Engineer: The target is an ImmA/IrrE family metallo-endopeptidase: MEIERKIRQLIHQYKTDNPFALAEAKNIHVIYGDLGGKLGNYLKYKRSKFILIDDKRTPQDMLNFVCAHELGHALCTPDDNTQWLKTYTMSINANKVEHVANRFAVELLLNDEYISNNKDRSLYDLAKCRGVPEQFIQLKNE

The starting design is an 83-residue minibinder: SKLKSKKARAAKKKLMKKITAETTFESVAEEISKIVKTEKAKKIYDEVKAEFKADLPGVPGLMEQVHNIAMAQDVADLIIEAN

Predicted structure:
Amino acid sequence: MEIERKIRQLIHQYKTDNPFALAEAKNIHVIYGDLGGKLGNYLKYKRSKFILIDDKRTPQDMLNFVCAHELGHALCTPDDNTQWLKTYTMSINANKVEHVANRFAVELLLNDEYISNNKDRSLYDLAKCRGVPEQFIQLKNE
Amino acid sequence: SKLKSKKARAAKKKLMKKITAETTFESVAEEISKIVKTEKAKKIYDEVKAEFKADLPGVPGLMEQVHNIAMAQDVADLIIEAN
């Protein structure tokens, strides 16, 4: 409910459901590099927010999902911003925070406008088109 | 007036997009130098540039890029206000 409303507001305000375009609009820096095995990470450092993506490890068709997941961190749980240091020195264990980020990504990439404009296709097919992993489809409308 | 503030924010946003593509301190510093318009701002830039360089992490790569971009945002604010 809350995440769905935030998604509707974002898409309406910025006229896009592209997670990279939304990151730019929200002044979140997307940078690429080796993340030591991770596909993506969110980091708040000083006054700036970063989405870090390993575009060499990340399959091309999953880049949107990885970015949308990290955007979920940046917009829904921004104050959990010490994750870079925890990731580097200790494991991050915040199942609730990761669930929120996954829900954000699913609701953004499988937003109601996208689905309504593609009524002839199954939710499964739309998820494949946008790189949403099959196991996360069940998060839609949760 | 607040018109100056709005133009300054737009200019900063444009600068930050360019800086995000840069990977070295020298490249970032060069892009910041391009927004210096006054002698007052130049003096501030020279002082802050020295502190910025002194604070660089010793670890090259992605974290250096993160540090450079984050520091550039604060430096750009100081330069724009000094202009």

Where does it sit?

Analyst: Binder helix 4 lies across the target's strands. Leu62 and Gln65 meet target Ile31, and Met63 meets target Leu43. Val66, Ile69 and Ala70 gather around target Phe50, His67 hydrogen-bonds to target Tyr45, and Asp74 and Asp77 form salt bridges with target Arg47, in a loop. All structures and binding outcomes here are computed predictions, not measurements.

Engineer: Is the F52Y/Q65L variant predicted to bind worse?

Analyst: No, better, and it becomes the current lead. On binder helix 3, Phe52 has no steady contact, whereas Tyr52 rests against target Lys46, joined by binder Asp55. Leu65 keeps glutamine's contact with target Ile31 and may suit that nonpolar partner. Either swap could supply the gain.

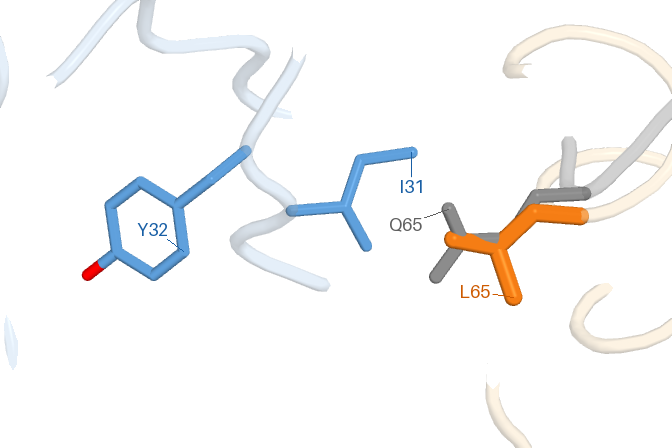
Q65L beside target Ile31 and Tyr32, with the old side chain gray, the new one orange and target residues blue. In every panel, a dashed line is a polar contact in that particular model; the text follows the consensus of the predictions, so the two can differ.

Engineer: Good or bad for predicted binding: L65Q/D74S?

Analyst: Bad. Gln65 still meets target Ile31, but Ser74 loses aspartate's hydrogen bonds to the target's Arg47 backbone and Ser48. Short, neutral serine probably holds that loop poorly, though the swaps aren't separated.

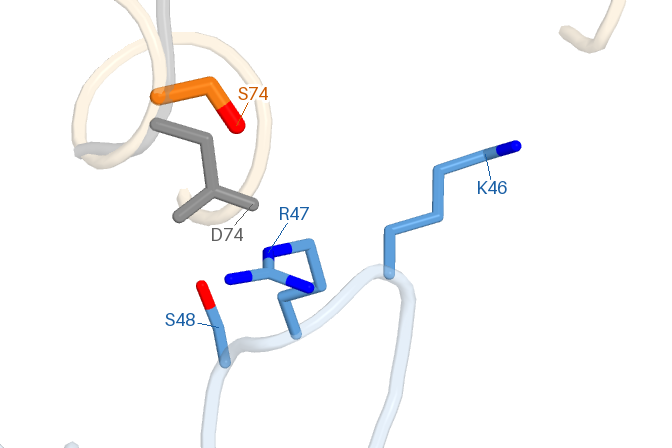
D74S beside target Lys46, Arg47 and Ser48.

Engineer: How does D55Q/L78F change predicted affinity?

Analyst: Probably lowers it. Asp55's salt bridge with target Lys46 becomes a hydrogen bond from neutral Gln55, and binder Ala70 loses target Phe50. Position 78 only grazes target Arg47 either way, so the missing charge is the likelier cause.

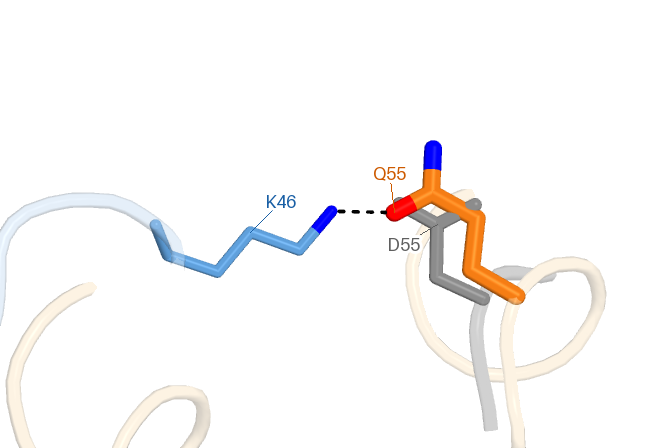
D55Q beside target Lys46.

Engineer: Is the Y52F/D74H variant expected to bind worse?

Analyst: Yes, worse. Phe52 and binder Asp55 both let go of target Lys46. His74 leans on that lysine, giving up aspartate's hydrogen bonds to target Arg47 and Ser48. New contacts, including a salt bridge from binder Glu81 to Arg47, apparently don't compensate.

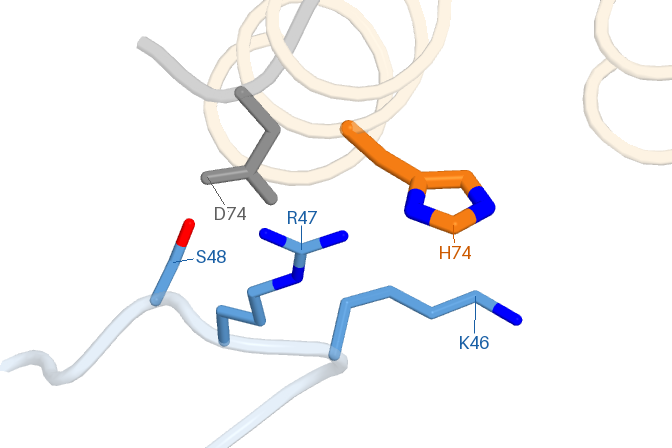
D74H beside target Lys46, Arg47 and Ser48.

Engineer: Is M63R/L65E good or bad for modelled binding?

Analyst: Very bad. Met63 lies against target Leu43 and Tyr45, while Arg63 finds no steady partner, and binder His67 loses its hydrogen bond to Tyr45. Glu65 stays against target Ile31. Both swaps bring charge to largely nonpolar surface, which may explain the drop.

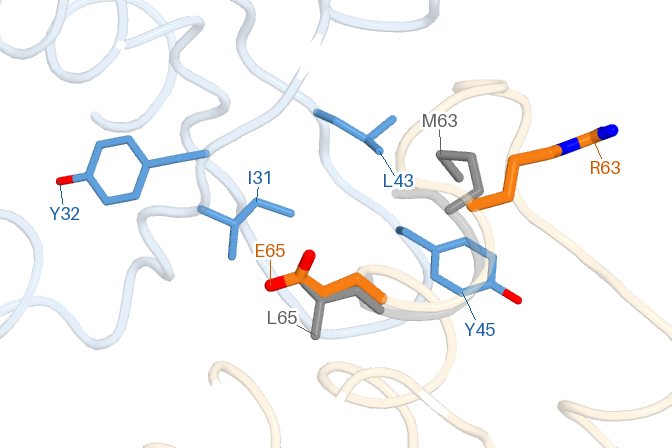
M63R/L65E with target Ile31, Tyr32, Leu43 and Tyr45.

Engineer: What does M63L alone do to predicted affinity?

Analyst: Probably lowers it. Leu63 holds neither target Leu43 nor Tyr45. Being hydrophobic seems insufficient here: methionine's longer, unbranched chain may reach where leucine cannot.

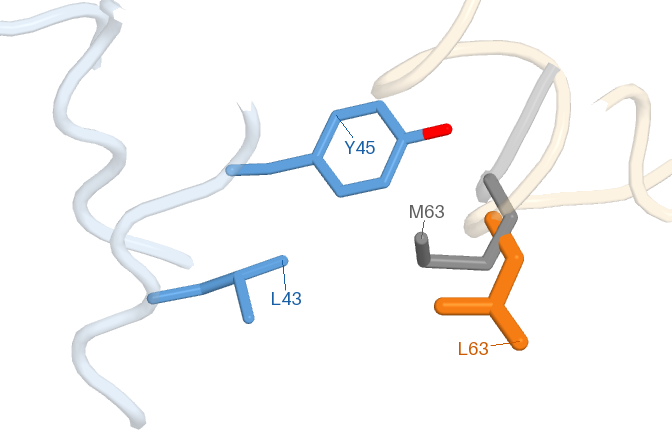
M63L beside target Leu43 and Tyr45.

Engineer: Is the D55E/D74E variant predicted to bind worse?

Analyst: Yes, worse. Glu55 loses the salt bridge to target Lys46, and Glu74 only brushes the loop that aspartate hydrogen-bonds to. Binder Tyr52 also leaves Lys46. Both charges are preserved, suggesting that side-chain length matters at one or both positions.

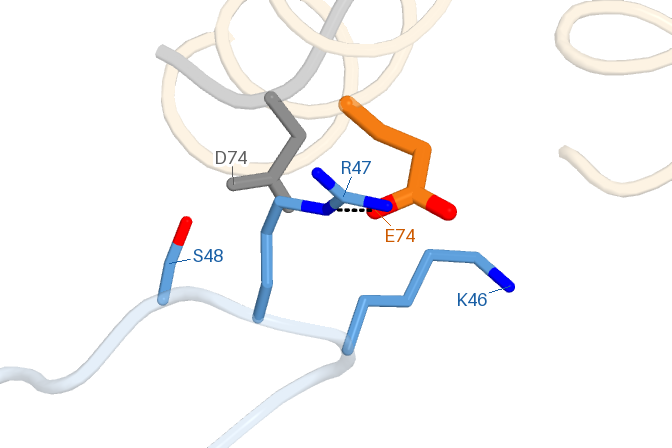
D74E beside target Lys46, Arg47 and Ser48.

Engineer: Good or bad for computed binding: I69F/A70M?

Analyst: Very bad. In the current lead, Ile69 touches target His29 and Phe50, and Ala70 fits against target Tyr45, Lys46 and Phe50. The variant cannot be placed reliably, so its contacts are unknown. Larger side chains may crowd this closely fitted face.

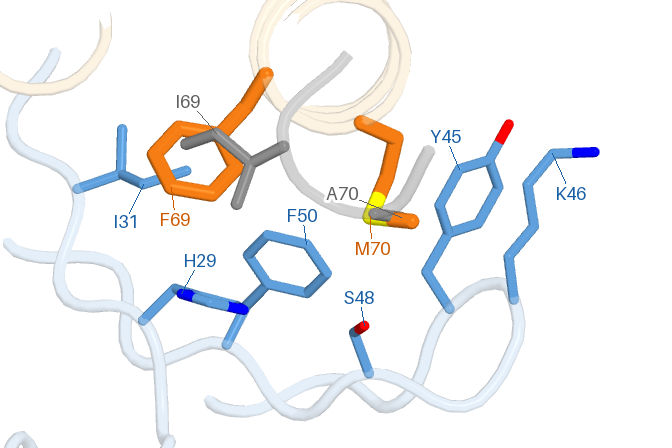
I69F/A70M with target His29, Ile31, Tyr45 and Phe50.

Engineer: How does H67L/I69L change expected affinity?

Analyst: Probably lowers it sharply. Leu67 still touches target Tyr45 but cannot make histidine's hydrogen bond, and binder Met63 and Val66 lose that tyrosine. Leu69 keeps target Phe50 but not His29. The lost bond, the altered branching or both could loosen the helix's fit.

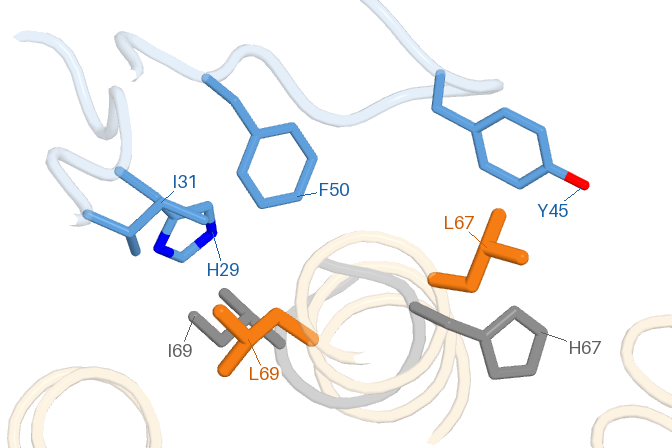
H67L/I69L with target His29, Ile31, Tyr45 and Phe50.

Engineer: Is the L62K variant expected to bind worse?

Analyst: No, better, so the current lead now carries F52Y/L62K/Q65L. Leu62 rests on target Ile31, whereas Lys62 lies along target Leu35 and Leu52 and hydrogen-bonds to the backbone of target Asp34. A flexible side chain with a polar tip may suit this spot beside a loop better than leucine.

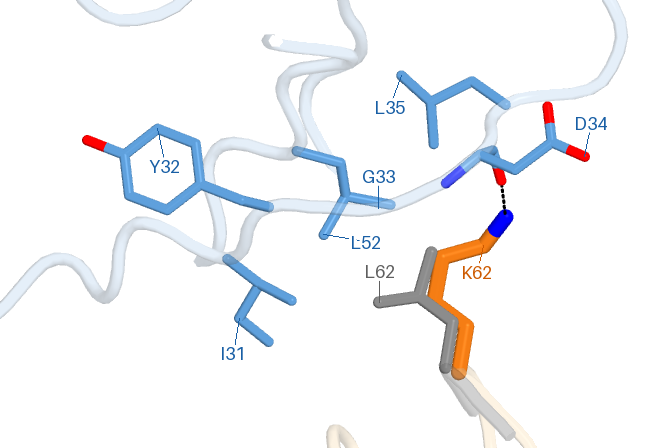
L62K with target Ile31, Asp34, Leu35 and Leu52.

Engineer: Good or bad for predicted binding: Y52R/D77N?

Analyst: Very bad, with no dependable bound arrangement. In the current lead, Tyr52 touches target Lys46 and Asp77 has no steady partner. Arginine might repel that lysine, and both swaps make the binder more positive near a positive loop, but no new contacts can confirm this.

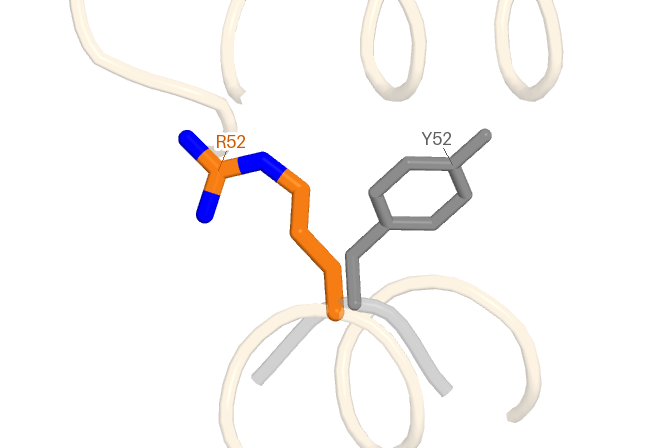
Y52R, with the old binder laid onto the new pose and no target residue close enough to be drawn.

Engineer: How does G61K/K62E change modelled affinity?

Analyst: Probably leaves it unchanged, and the current lead stays. Binder loop position 61 has no steady contact either way, while Glu62 gives up lysine's contacts with target Asp34, Leu35 and Leu52. The contacts don't explain the tie, which cautions against treating Lys62's hydrogen bond as essential.

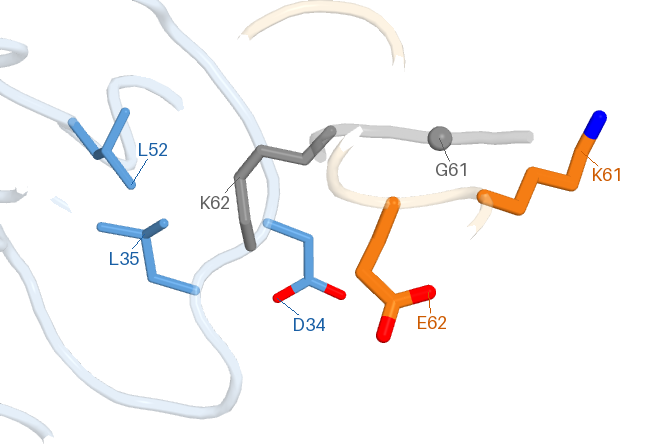
G61K/K62E with target Asp34, Leu35 and Leu52.

Engineer: Is the D55W/H67V variant predicted to bind worse?

Analyst: Yes, far worse, and its placement is uncertain. Tryptophan cannot replace Asp55's salt bridge to target Lys46, nor valine His67's hydrogen bond to target Tyr45. Either loss, or tryptophan's bulk, could be responsible.

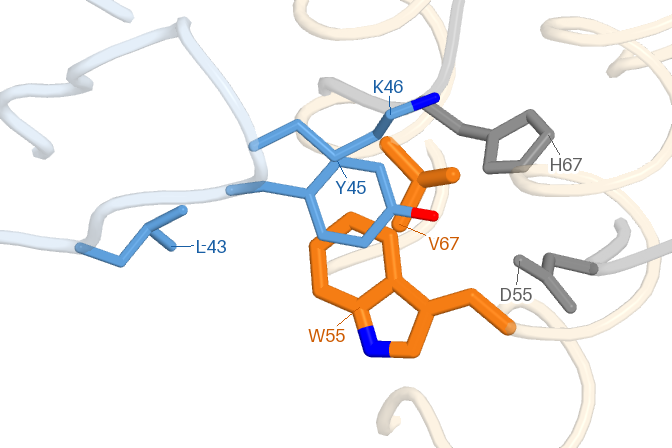
D55W/H67V with target Leu43, Tyr45 and Lys46.

Engineer: Is K12L/L65Q good or bad for computed binding?

Analyst: Good, and both swaps enter the current lead. On binder helix 1, Lys12 grazes target Asn27, while Leu12 has no steady contact. Gln65 touches target Ile31 more lightly than leucine does. Elsewhere, binder Lys17 gains a salt bridge to target Glu24, and binder Gln73 loses a hydrogen bond to target Ser48. The benefit may be indirect, since the swapped residues' own contacts don't explain it.

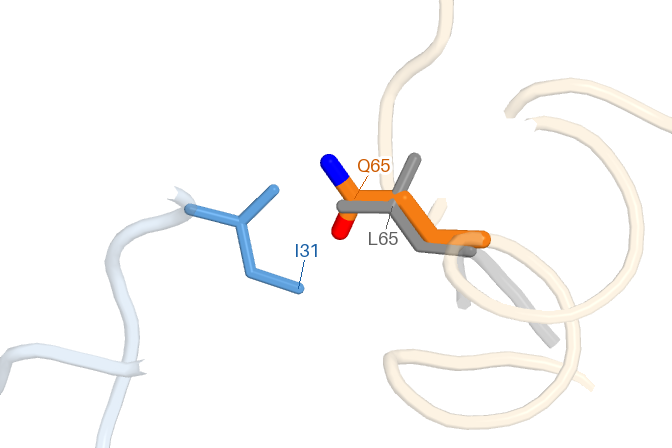
L65Q beside target Ile31.

Engineer: What does D74P do to predicted affinity?

Analyst: Probably lowers it greatly. Asp74 forms a salt bridge with target Arg47 in the current lead, and the variant has no trustworthy placement. Proline removes the charge and lacks a backbone amide hydrogen, so it may also disrupt helix 4.

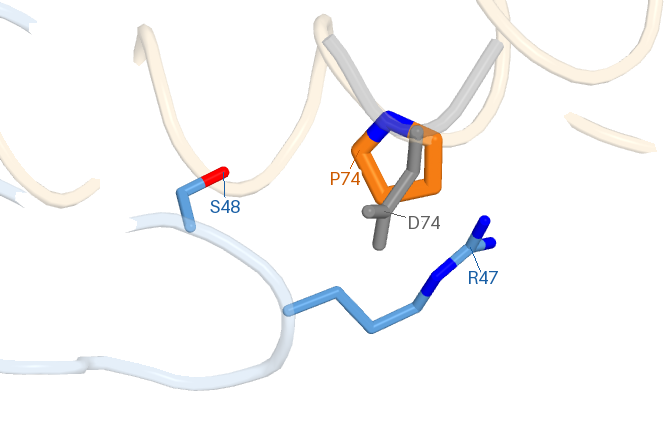
D74P beside target Arg47 and Ser48.

Engineer: Is the A70T/D74E variant expected to bind worse?

Analyst: Yes, far worse. The binder shifts, and Thr70 keeps target Tyr45 but trades Phe50 for Lys46. Glu74 retains the salt bridge to target Arg47, although binder Glu51 loses its own. Branched threonine may fit poorly in alanine's space, but the longer acid could contribute too.

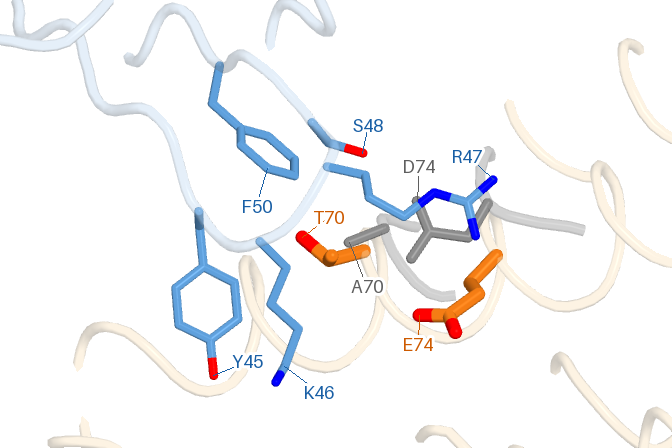
A70T/D74E with target Tyr45, Lys46, Arg47, Ser48 and Phe50.

Engineer: Good or bad for modelled binding: K17Y/E51Y?

Analyst: Bad. Lys17's salt bridge to target Glu24 becomes a hydrogen bond from Tyr17. Glu51's salt bridges to target Lys46 and Arg47 give way to Tyr51 resting on Lys46. Neutral contacts seem a poor substitute for charge pairing at one or both sites.

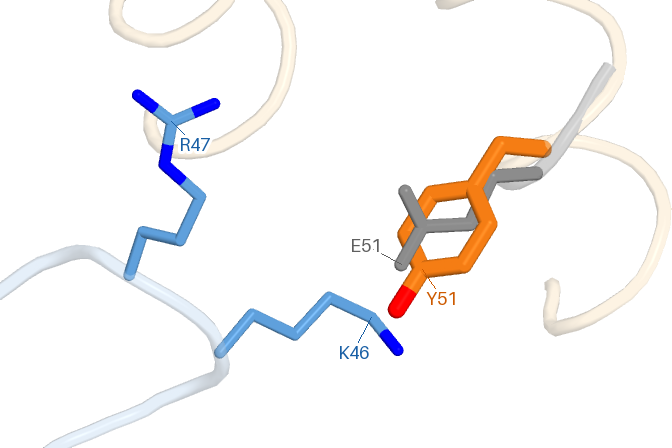
E51Y beside target Lys46 and Arg47.

Engineer: Which design comes out best overall?

Analyst: The one carrying K12L/F52Y/L62K, with position 65 back to glutamine. It is predicted to bind far better than the start, with a confidently modelled interface: SKLKSKKARAALKKLMKKITAETTFESVAEEISKIVKTEKAKKIYDEVKAEYKADLPGVPGKMEQVHNIAMAQDVADLIIEAN

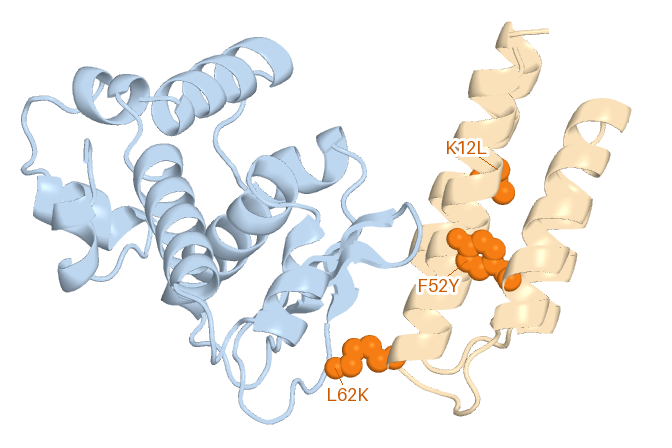
The final complex, with the target pale blue, the binder pale orange and side chains that differ from the start as orange spheres.

Engineer: What does this target want from a binder?

Analyst: The predictions favor a closely fitted helix 4. Met63 and Val66 cover target Leu43 and Tyr45, His67 hydrogen-bonds to that tyrosine, and Ile69 and a small Ala70 sit against target Phe50.

Around that core, they favor acidic binder residues Glu51, Asp55 and Asp74 facing the target's Lys46 and Arg47, with binder Tyr52 alongside. Binder Lys17 pairs with target Glu24. At binder position 62, lysine beats leucine, though glutamate does about as well as lysine when accompanied by G61K.

They argue against leucine or arginine at 63, extra bulk at 69 and 70, proline at 74, and removing those acids or lengthening the aspartates. Most of these lessons rest on paired swaps, so the clearest single-position guidance is to keep Met63, prefer Lys62 to leucine and avoid Pro74.